Student: The target is a DUF6894 domain-containing protein from Bradyrhizobium: MPLYHFDIHHDGGVVIDDDGIDVVDVGAAETLALETLGQAILDDARNRRTGLTKIEVRDDEGRVVASACATVSLERLLLSED

The starting binder is a nanobody: EVQLVESGGGLVQPGGSLRLSCAASGRISFVIQMAWYRQAPGKGRELVAGIYASDRKVYADSVKGRFTISRDNAKNTLYLQMNSLRPEDTAVYYCAAKSLNYDDDDGYSPYYQYYWGQGTLVTVSS

Structure prediction before any mutation:
Amino acid sequence: MPLYHFDIHHDGGVVIDDDGIDVVDVGAAETLALETLGQAILDDARNRRTGLTKIEVRDDEGRVVASACATVSLERLLLSED
Amino acid sequence: EVQLVESGGGLVQPGGSLRLSCAASGRISFVIQMAWYRQAPGKGRELVAGIYASDRKVYADSVKGRFTISRDNAKNTLYLQMNSLRPEDTAVYYCAAKSLNYDDDDGYSPYYQYYWGQGTLVTVSS
Repeated sequence: MPLYHFDIHHDGGVVIDDDGIDVVDVGAAETLALETLGQAILDDARNRRTGLTKIEVRDDEGRVVASACATVSLERLLLSED
Repeated sequence: EVQLVESGGGLVQPGGSLRLSCAASGRISFVIQMAWYRQAPGKGRELVAGIYASDRKVYADSVKGRFTISRDNAKNTLYLQMNSLRPEDTAVYYCAAKSLNYDDDDGYSPYYQYYWGQGTLVTVSS
């Protein structure tokens, strides 16, 4: 069962996935990266954090084989004039 | 302070069925995956089945079609239904979870947390 590591890059730093997780194949790792990204940006939104969040998938040789990213932005806009 | 406790292992004849349970003793924040692993004597630990936060499921080829992973969020419990058991399924089965947690002491400080149960023995023998 292949082992992949899911590092999280965000404006506050990098969260290194030292232990990794076994998945059935690289496709499953890519899907997990997308799901992990969704949970991370949901937490960012709950804490009103904006910016780029990226999940890098590393194989057990340390090579980055995939990445998934999203940007959260919030702009306060003026109300329309009458 | 979160503990995973497996139960439901035992001795069963080939072709039989068992249902494993894994109860979590507390709240786990963002659960990325919960999984069942197994380790036969003298062999490495291998993934048997996993379930993601989205409820998407994966299975090792050796158990596909025979085992079903599920969870009950209300009971904080992970299950593995094992059907058509074979002697080669004999192993200690471990419940595992991986989560993304946040330290709230010094602001935003995310980190990964891994949880492993102590295991439950499944023996398939006539």

Where do they meet?

Tutor: On an acidic surface with hydrophobic patches. The binder's CDR1 and CDR2 loops lie against helical target residues such as L32, E35 and D43, and its framework touches the target's M1 and D22. CDR3 reaches from the target's I8, V15, D17 and D19 across to D44 and R49. Numbering is sequential along each chain and follows no antibody scheme. All structures and binding outcomes here are computed rather than measured.

Student: Let's call the best design so far the reference, and build each round on it. Do the replacements Q33S and S54G help, hurt or make no difference?

Tutor: They are predicted to be neutral. Q33 only brushes the target's I21 and D22, and serine still brushes I21. Glycine gives up S54's hydrogen bond to target E35, which suggests that bond is dispensable. The start remains the reference.

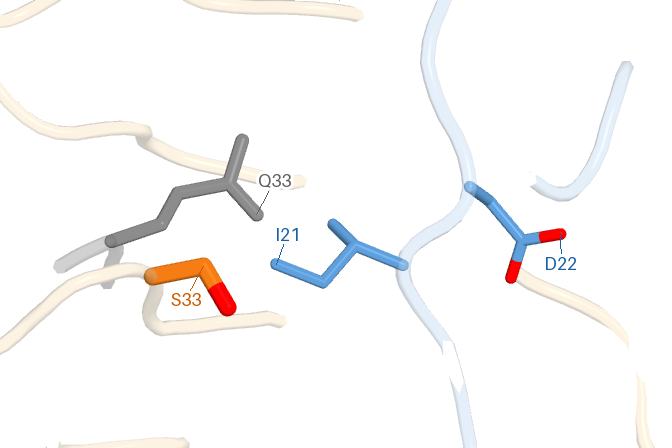
Q33S is shown by target I21 and D22, with the old side chain gray, the new one orange and target residues blue. Dashes in these pictures mark polar contacts in a single prediction; only those that persist from model to model count as bonds in the text.

Student: What is the expected outcome of Y111M?

Tutor: Probably unchanged binding, so Y111 stays. Either side chain just grazes target V15. The binder's Y114 gains a hydrogen bond to the backbone of target D18, without evident benefit.

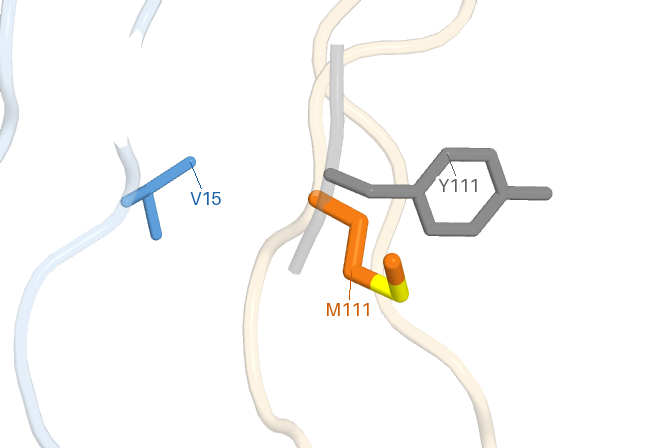
Y111M is shown beside target V15.

Student: Would F30I with R56S give me a better binder?

Tutor: No, an equivalent one is predicted, and neither is kept. Isoleucine preserves F30's packing against target D43 and adds Q39, while serine loses R56's salt bridge to target E35 and its packing on T31. Gain and loss may cancel.

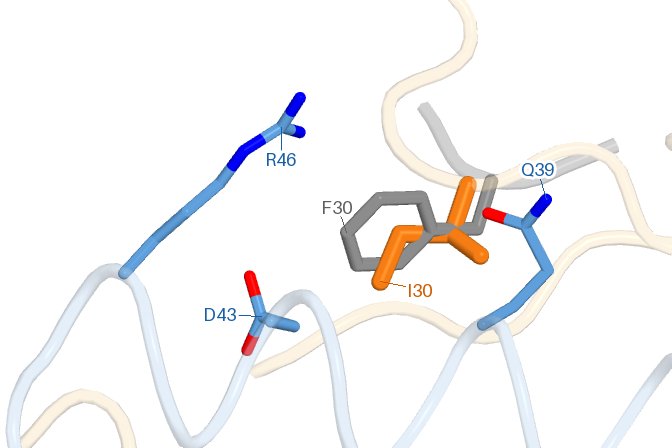
F30I is shown with target Q39, D43 and R46.

Student: How do you rate Y52H with S54K?

Tutor: Neutral in the prediction, so the reference stands. Y52 rests on the target's L32 and E35, whereas histidine lies against its V23. K54 might seem a natural partner for target E35, but it hardly reaches it, and serine's hydrogen bond is gone. Nearby opposite charges don't guarantee a salt bridge.

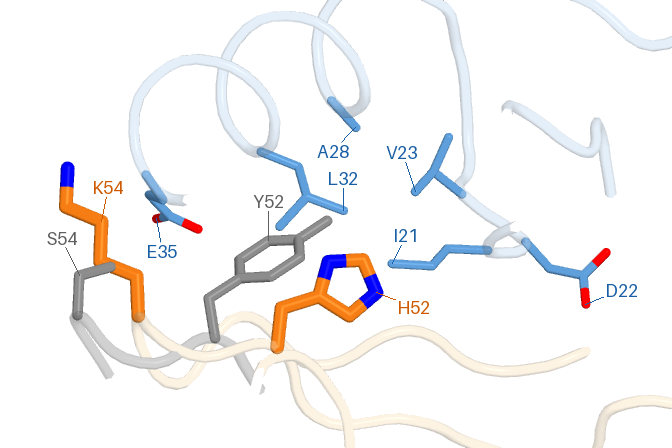
Y52H and S54K are shown among target residues including V23, L32 and E35.

Student: What should I expect from V58I?

Tutor: Probably no change in binding. Both side chains pack against target V24, and the extra carbon finds no new partner. Valine stays.

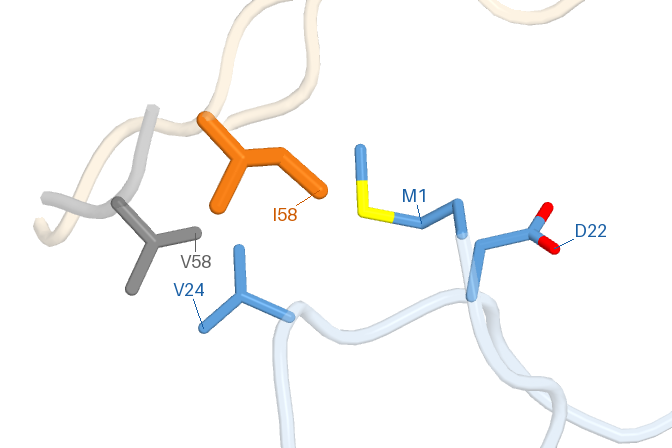
V58I is shown near target M1, D22 and V24.

Student: Would ordering V58Q get me a better binder?

Tutor: Yes, a better one is predicted, and it becomes the reference. Glutamine is longer and more polar, yet it sits against target V24 just as valine does, so the contacts don't explain the gain.

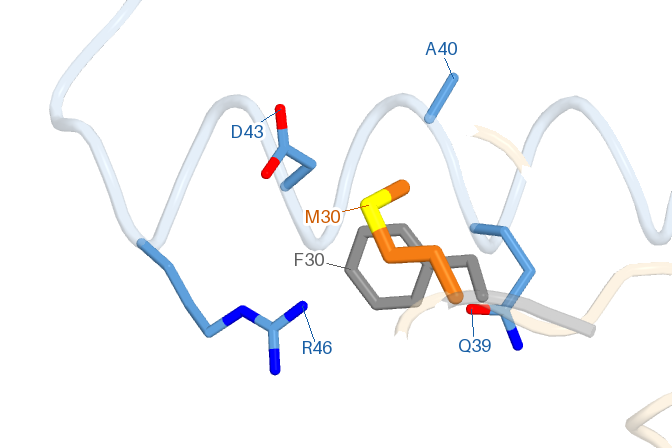
F30M is shown with target Q39, D43 and R46, illustrating the F30M and R56H round.

Student: One round falls between those two replacements at 58, built on the starting design. Does F30M with R56H help or hurt?

Tutor: Neither, by the prediction, so V58Q goes forward without them. Methionine adds target Q39 to F30's contact with D43, while histidine only skims the target's T31 and E35, losing the salt bridge. Again the effects may offset.

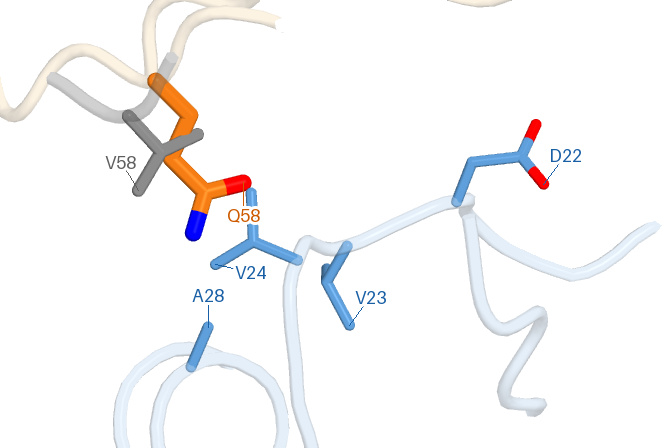
V58Q is shown with target D22, V23, V24 and A28.

Student: With Q58 in place, what is the expected outcome of Y108N and P110W?

Tutor: Probably unchanged binding, and both are dropped. Asparagine loses Y108's hydrogen bond to target D44 and its packing on D44 and R49. Tryptophan lies against target D43 where proline meets V15, and the binder's Y102 picks up target R49, perhaps compensating.

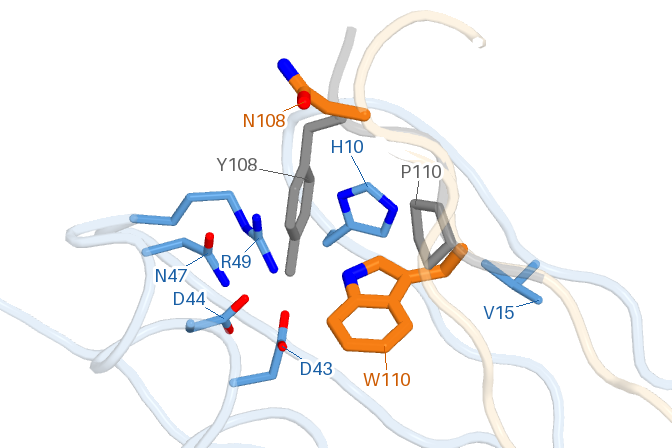
P110W and Y108N are shown among target residues including V15, D43, D44 and R49.

Student: Would I32V make a better binder?

Tutor: No, it is modelled as equivalent, so I32 stays. Valine settles against target L32, replacing isoleucine's faint contacts with the target's I21, L32, T36 and Q39.

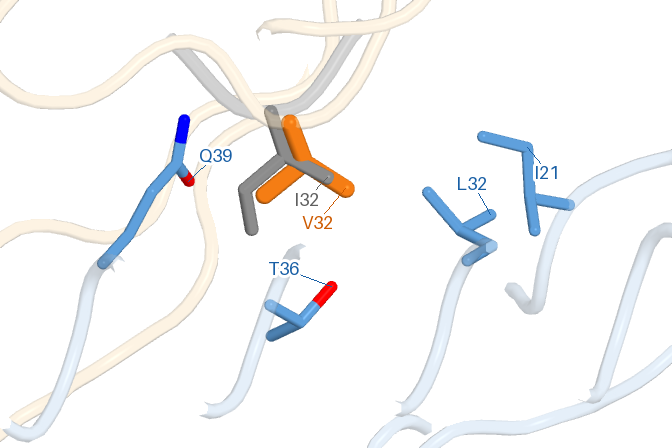
I32V is shown with target I21, L32, T36 and Q39.

Student: Rate Y102R: helpful, harmful or neutral?

Tutor: Neutral, as computed, and it isn't kept. Arginine still packs against target D43, exchanging tyrosine's hydrogen bond for salt bridges with D43 and D44. Charged groups must shed water to pair, which may use up the benefit.

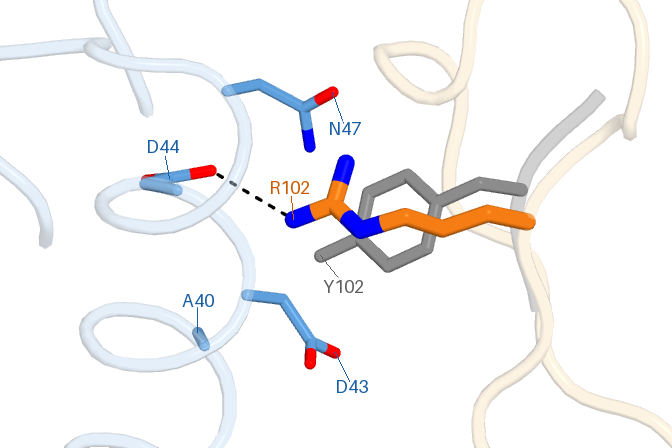
Y102R is shown beside target A40, D43, D44 and N47.

Student: What do you expect of S54L with P110R?

Tutor: Probably improved binding, and both enter the reference. Leucine loses S54's hydrogen bond to target E35 and finds no lasting partner. Arginine trades proline's contact with target V15 for packing on A40 and a salt bridge to D44, despite the target's positive R49 nearby. The binder's Y114 also gains hydrogen bonds to the target backbone at D18 and D19. R110 is a plausible contributor, but neither replacement is tested alone.

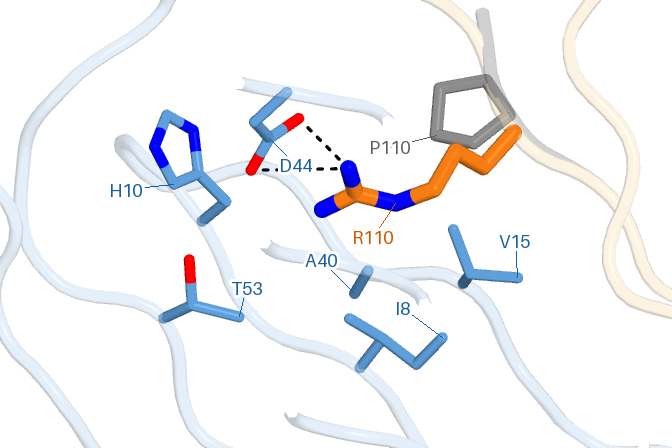
P110R is shown among target residues including V15, A40 and D44.

Student: Would Q58T with G107Y improve on that?

Tutor: No, the predicted binding is equivalent, so the reference holds. Threonine loses Q58's contact with target V24, while tyrosine leans on target R49 where glycine merely grazes N47. One could be masking the other.

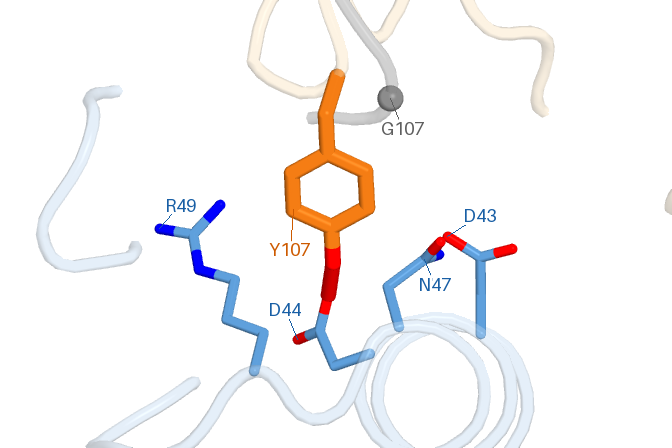
G107Y is shown with target D43, D44, N47 and R49.

Student: How do L100P and Y114T rate together?

Tutor: They are predicted to hurt badly and are discarded. Proline keeps L100's contact with target I8 but loses A40. Threonine loses Y114's hydrogen bonds to target D17 and the backbone of D18 and D19. The whole binder shifts, and its R110 no longer pairs with target D44. Proline may distort CDR3, or threonine may be too short, and this round can't separate the two.

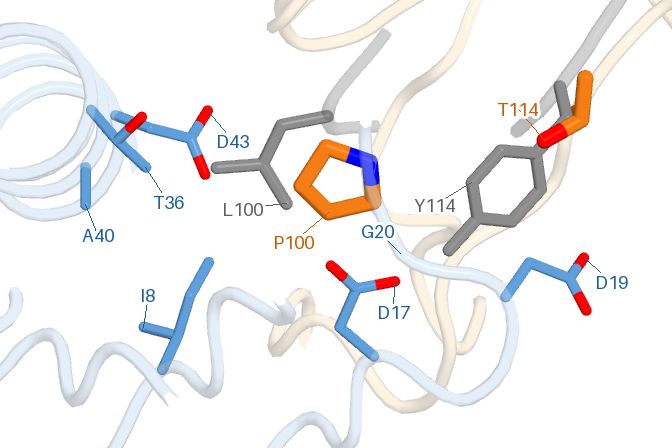
Y114T and L100P are shown among target residues including I8, D17, D19 and A40.

Student: What is the expected outcome of R56L?

Tutor: Probably diminished binding, so R56 stays. Leucine still packs on target T31 but cannot form the salt bridge to E35, and the binder's Y114 loses its hydrogen bonds to the target backbone. The bridge seems useful here. Its earlier losses are tolerated, but they come in a different reference, alongside replacements at 30 that may compensate.

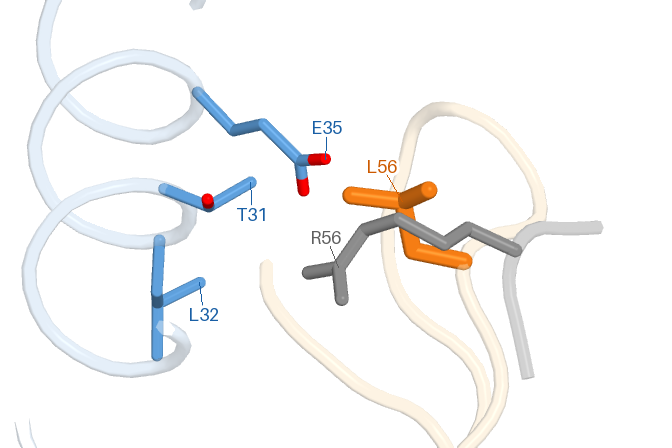
R56L is shown beside target T31, L32 and E35.

Student: Would ordering Y114R give me a better binder?

Tutor: Yes, according to the prediction, and it is carried forward. Tyrosine's hydrogen bonds to the target's D17, D18 and D19 give way to a salt bridge with D19 and a hydrogen bond to the G20 backbone. The binder's K98 also bonds to that backbone, and its A53 meets target E35. A long, positive side chain plausibly suits this run of aspartates.

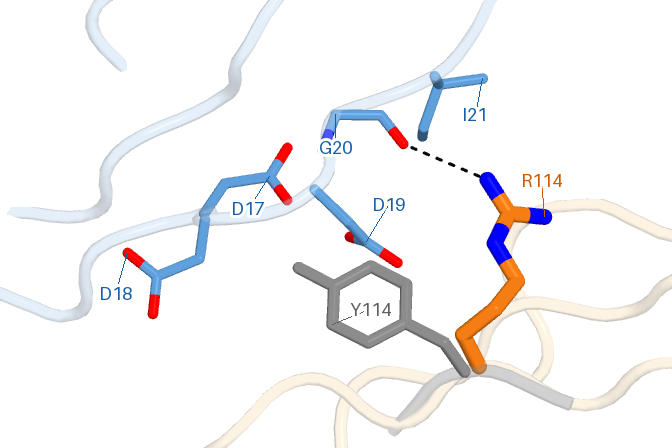
Y114R is shown with target D17 through I21.

Student: Does A53K with G107D help, hurt or do nothing?

Tutor: It is predicted to help, and the pair joins the reference. Lysine leaves alanine's contact with target E35 to pack against Q39 and hydrogen-bond to it. D107 has no stable contact, where glycine brushes the target's N47 and R49. Elsewhere, the binder's Q33, L47 and Q58 gain contacts along target D22 to V24. The credit can't be assigned to either replacement alone.

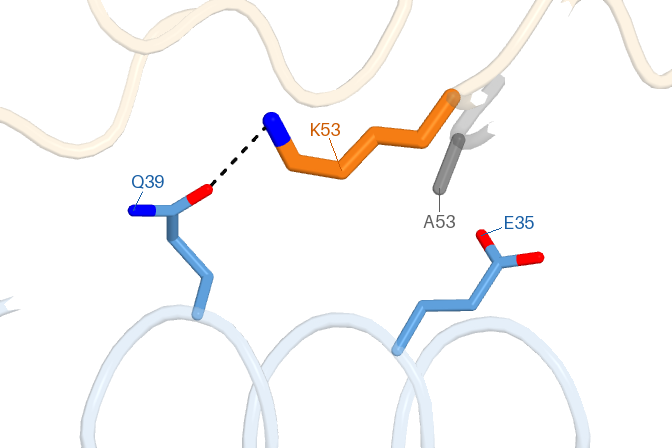
A53K is shown near target E35 and Q39.

Student: What should I expect from S29D with F30I?

Tutor: Probably weaker binding, so neither is kept. Position 29 makes no lasting contact either way. Isoleucine loses F30's packing on target D43, and the binder's K53 stops packing on target Q39. In the earlier neutral round I30 does reach the target, so context seems to matter. Another negative charge near an acidic target may also cost something.

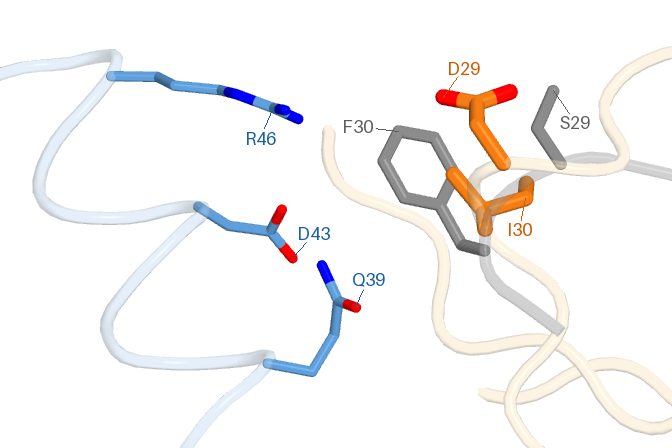
F30I and S29D are shown with target Q39, D43 and R46.

Student: Would K98H with D104S give a better binder?

Tutor: No, a worse one is predicted, and the reference stands. Histidine reduces K98's salt bridge with target D17 to a hydrogen bond and loses the bond to the G20 backbone. Serine gives up D104's salt bridge to target R46. Either lost charge pair could be responsible, and added packing from the binder's I32 and Q33 apparently falls short.

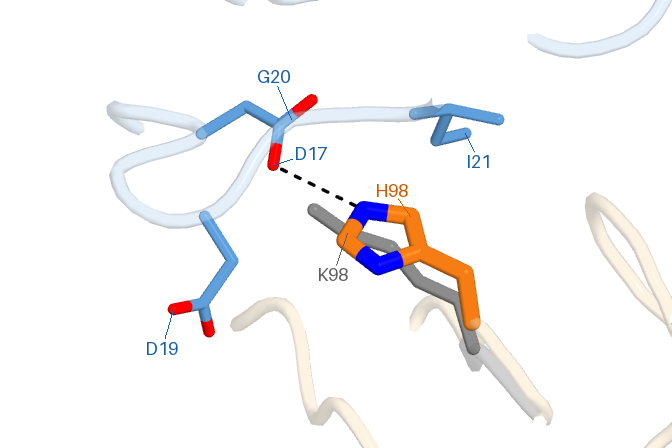
K98H is shown beside target D17, D19, G20 and I21.

Student: How do you rate R56S with Y108D?

Tutor: It hurts predicted binding, and both are dropped. Serine forfeits the salt bridge to target E35, as R56L does. Aspartate loses Y108's packing on the target's N47 and R49, scarcely reaching R49 despite its opposite charge. Both losses may contribute.

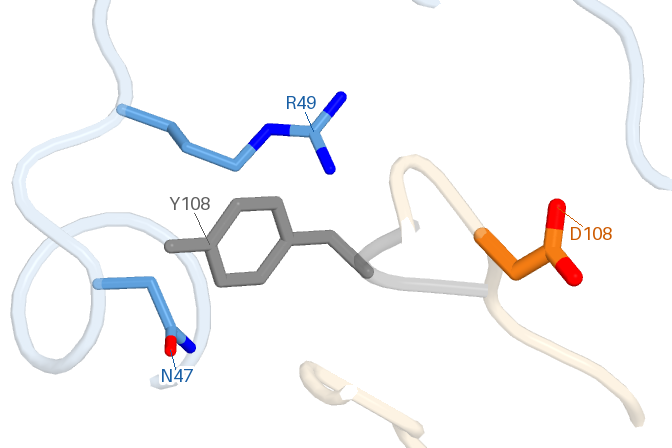
Y108D is shown with target N47 and R49.

Student: Which design comes out best overall?

Tutor: The one carrying A53K, S54L, V58Q, G107D, P110R and Y114R. Its predicted binding is far better than the start's, and its interface is modelled with confidence. Its sequence is: EVQLVESGGGLVQPGGSLRLSCAASGRISFVIQMAWYRQAPGKGRELVAGIYKLDRKQYADSVKGRFTISRDNAKNTLYLQMNSLRPEDTAVYYCAAKSLNYDDDDDYSRYYQRYWGQGTLVTVSS

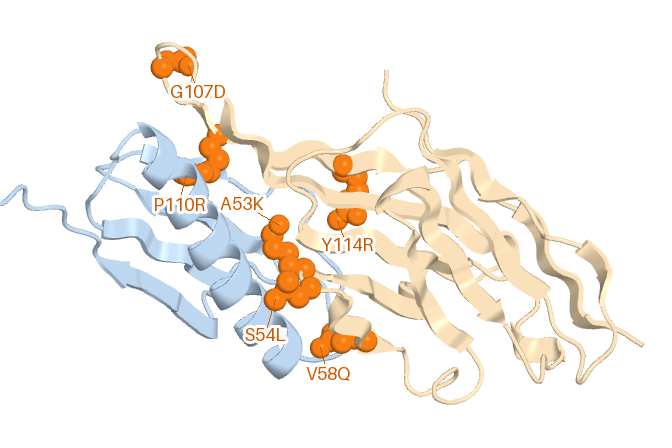
The final complex is shown with the target pale blue, the binder pale orange and side chains that differ from the start as orange spheres.

Student: So what does this target want from a binder?

Tutor: The predictions favor long, positive side chains at particular places along its acidic surface: the binder's R56 at target E35, K98 at D17, R110 at D44, and R114 by the loop around D19. R114 helps as a single replacement, though in the final model it retains only its hydrogen bond to the target's G20 backbone. Glutamine at binder position 58 also helps alone, for unclear reasons, while R110 and K53, which reaches target Q39, each arrive in a favorable pair.

Around these, the best design keeps hydrophobic and aromatic packing: L100 and Y112 on target I8, Y52 on L32, F30 and Y102 on D43, Y108 on N47 and R49, and framework Y37 and L47 around D22. The binder's acidic D104 pairs with target R46.

The predictions argue most strongly against proline at 100 combined with a short side chain at 114, and also against surrendering salt bridges without compensation. Nor do they reward positive charge everywhere: Y102R is neutral, as is the pair containing S54K. Charge seems to pay only where it reaches a partner and improves on the contact it replaces.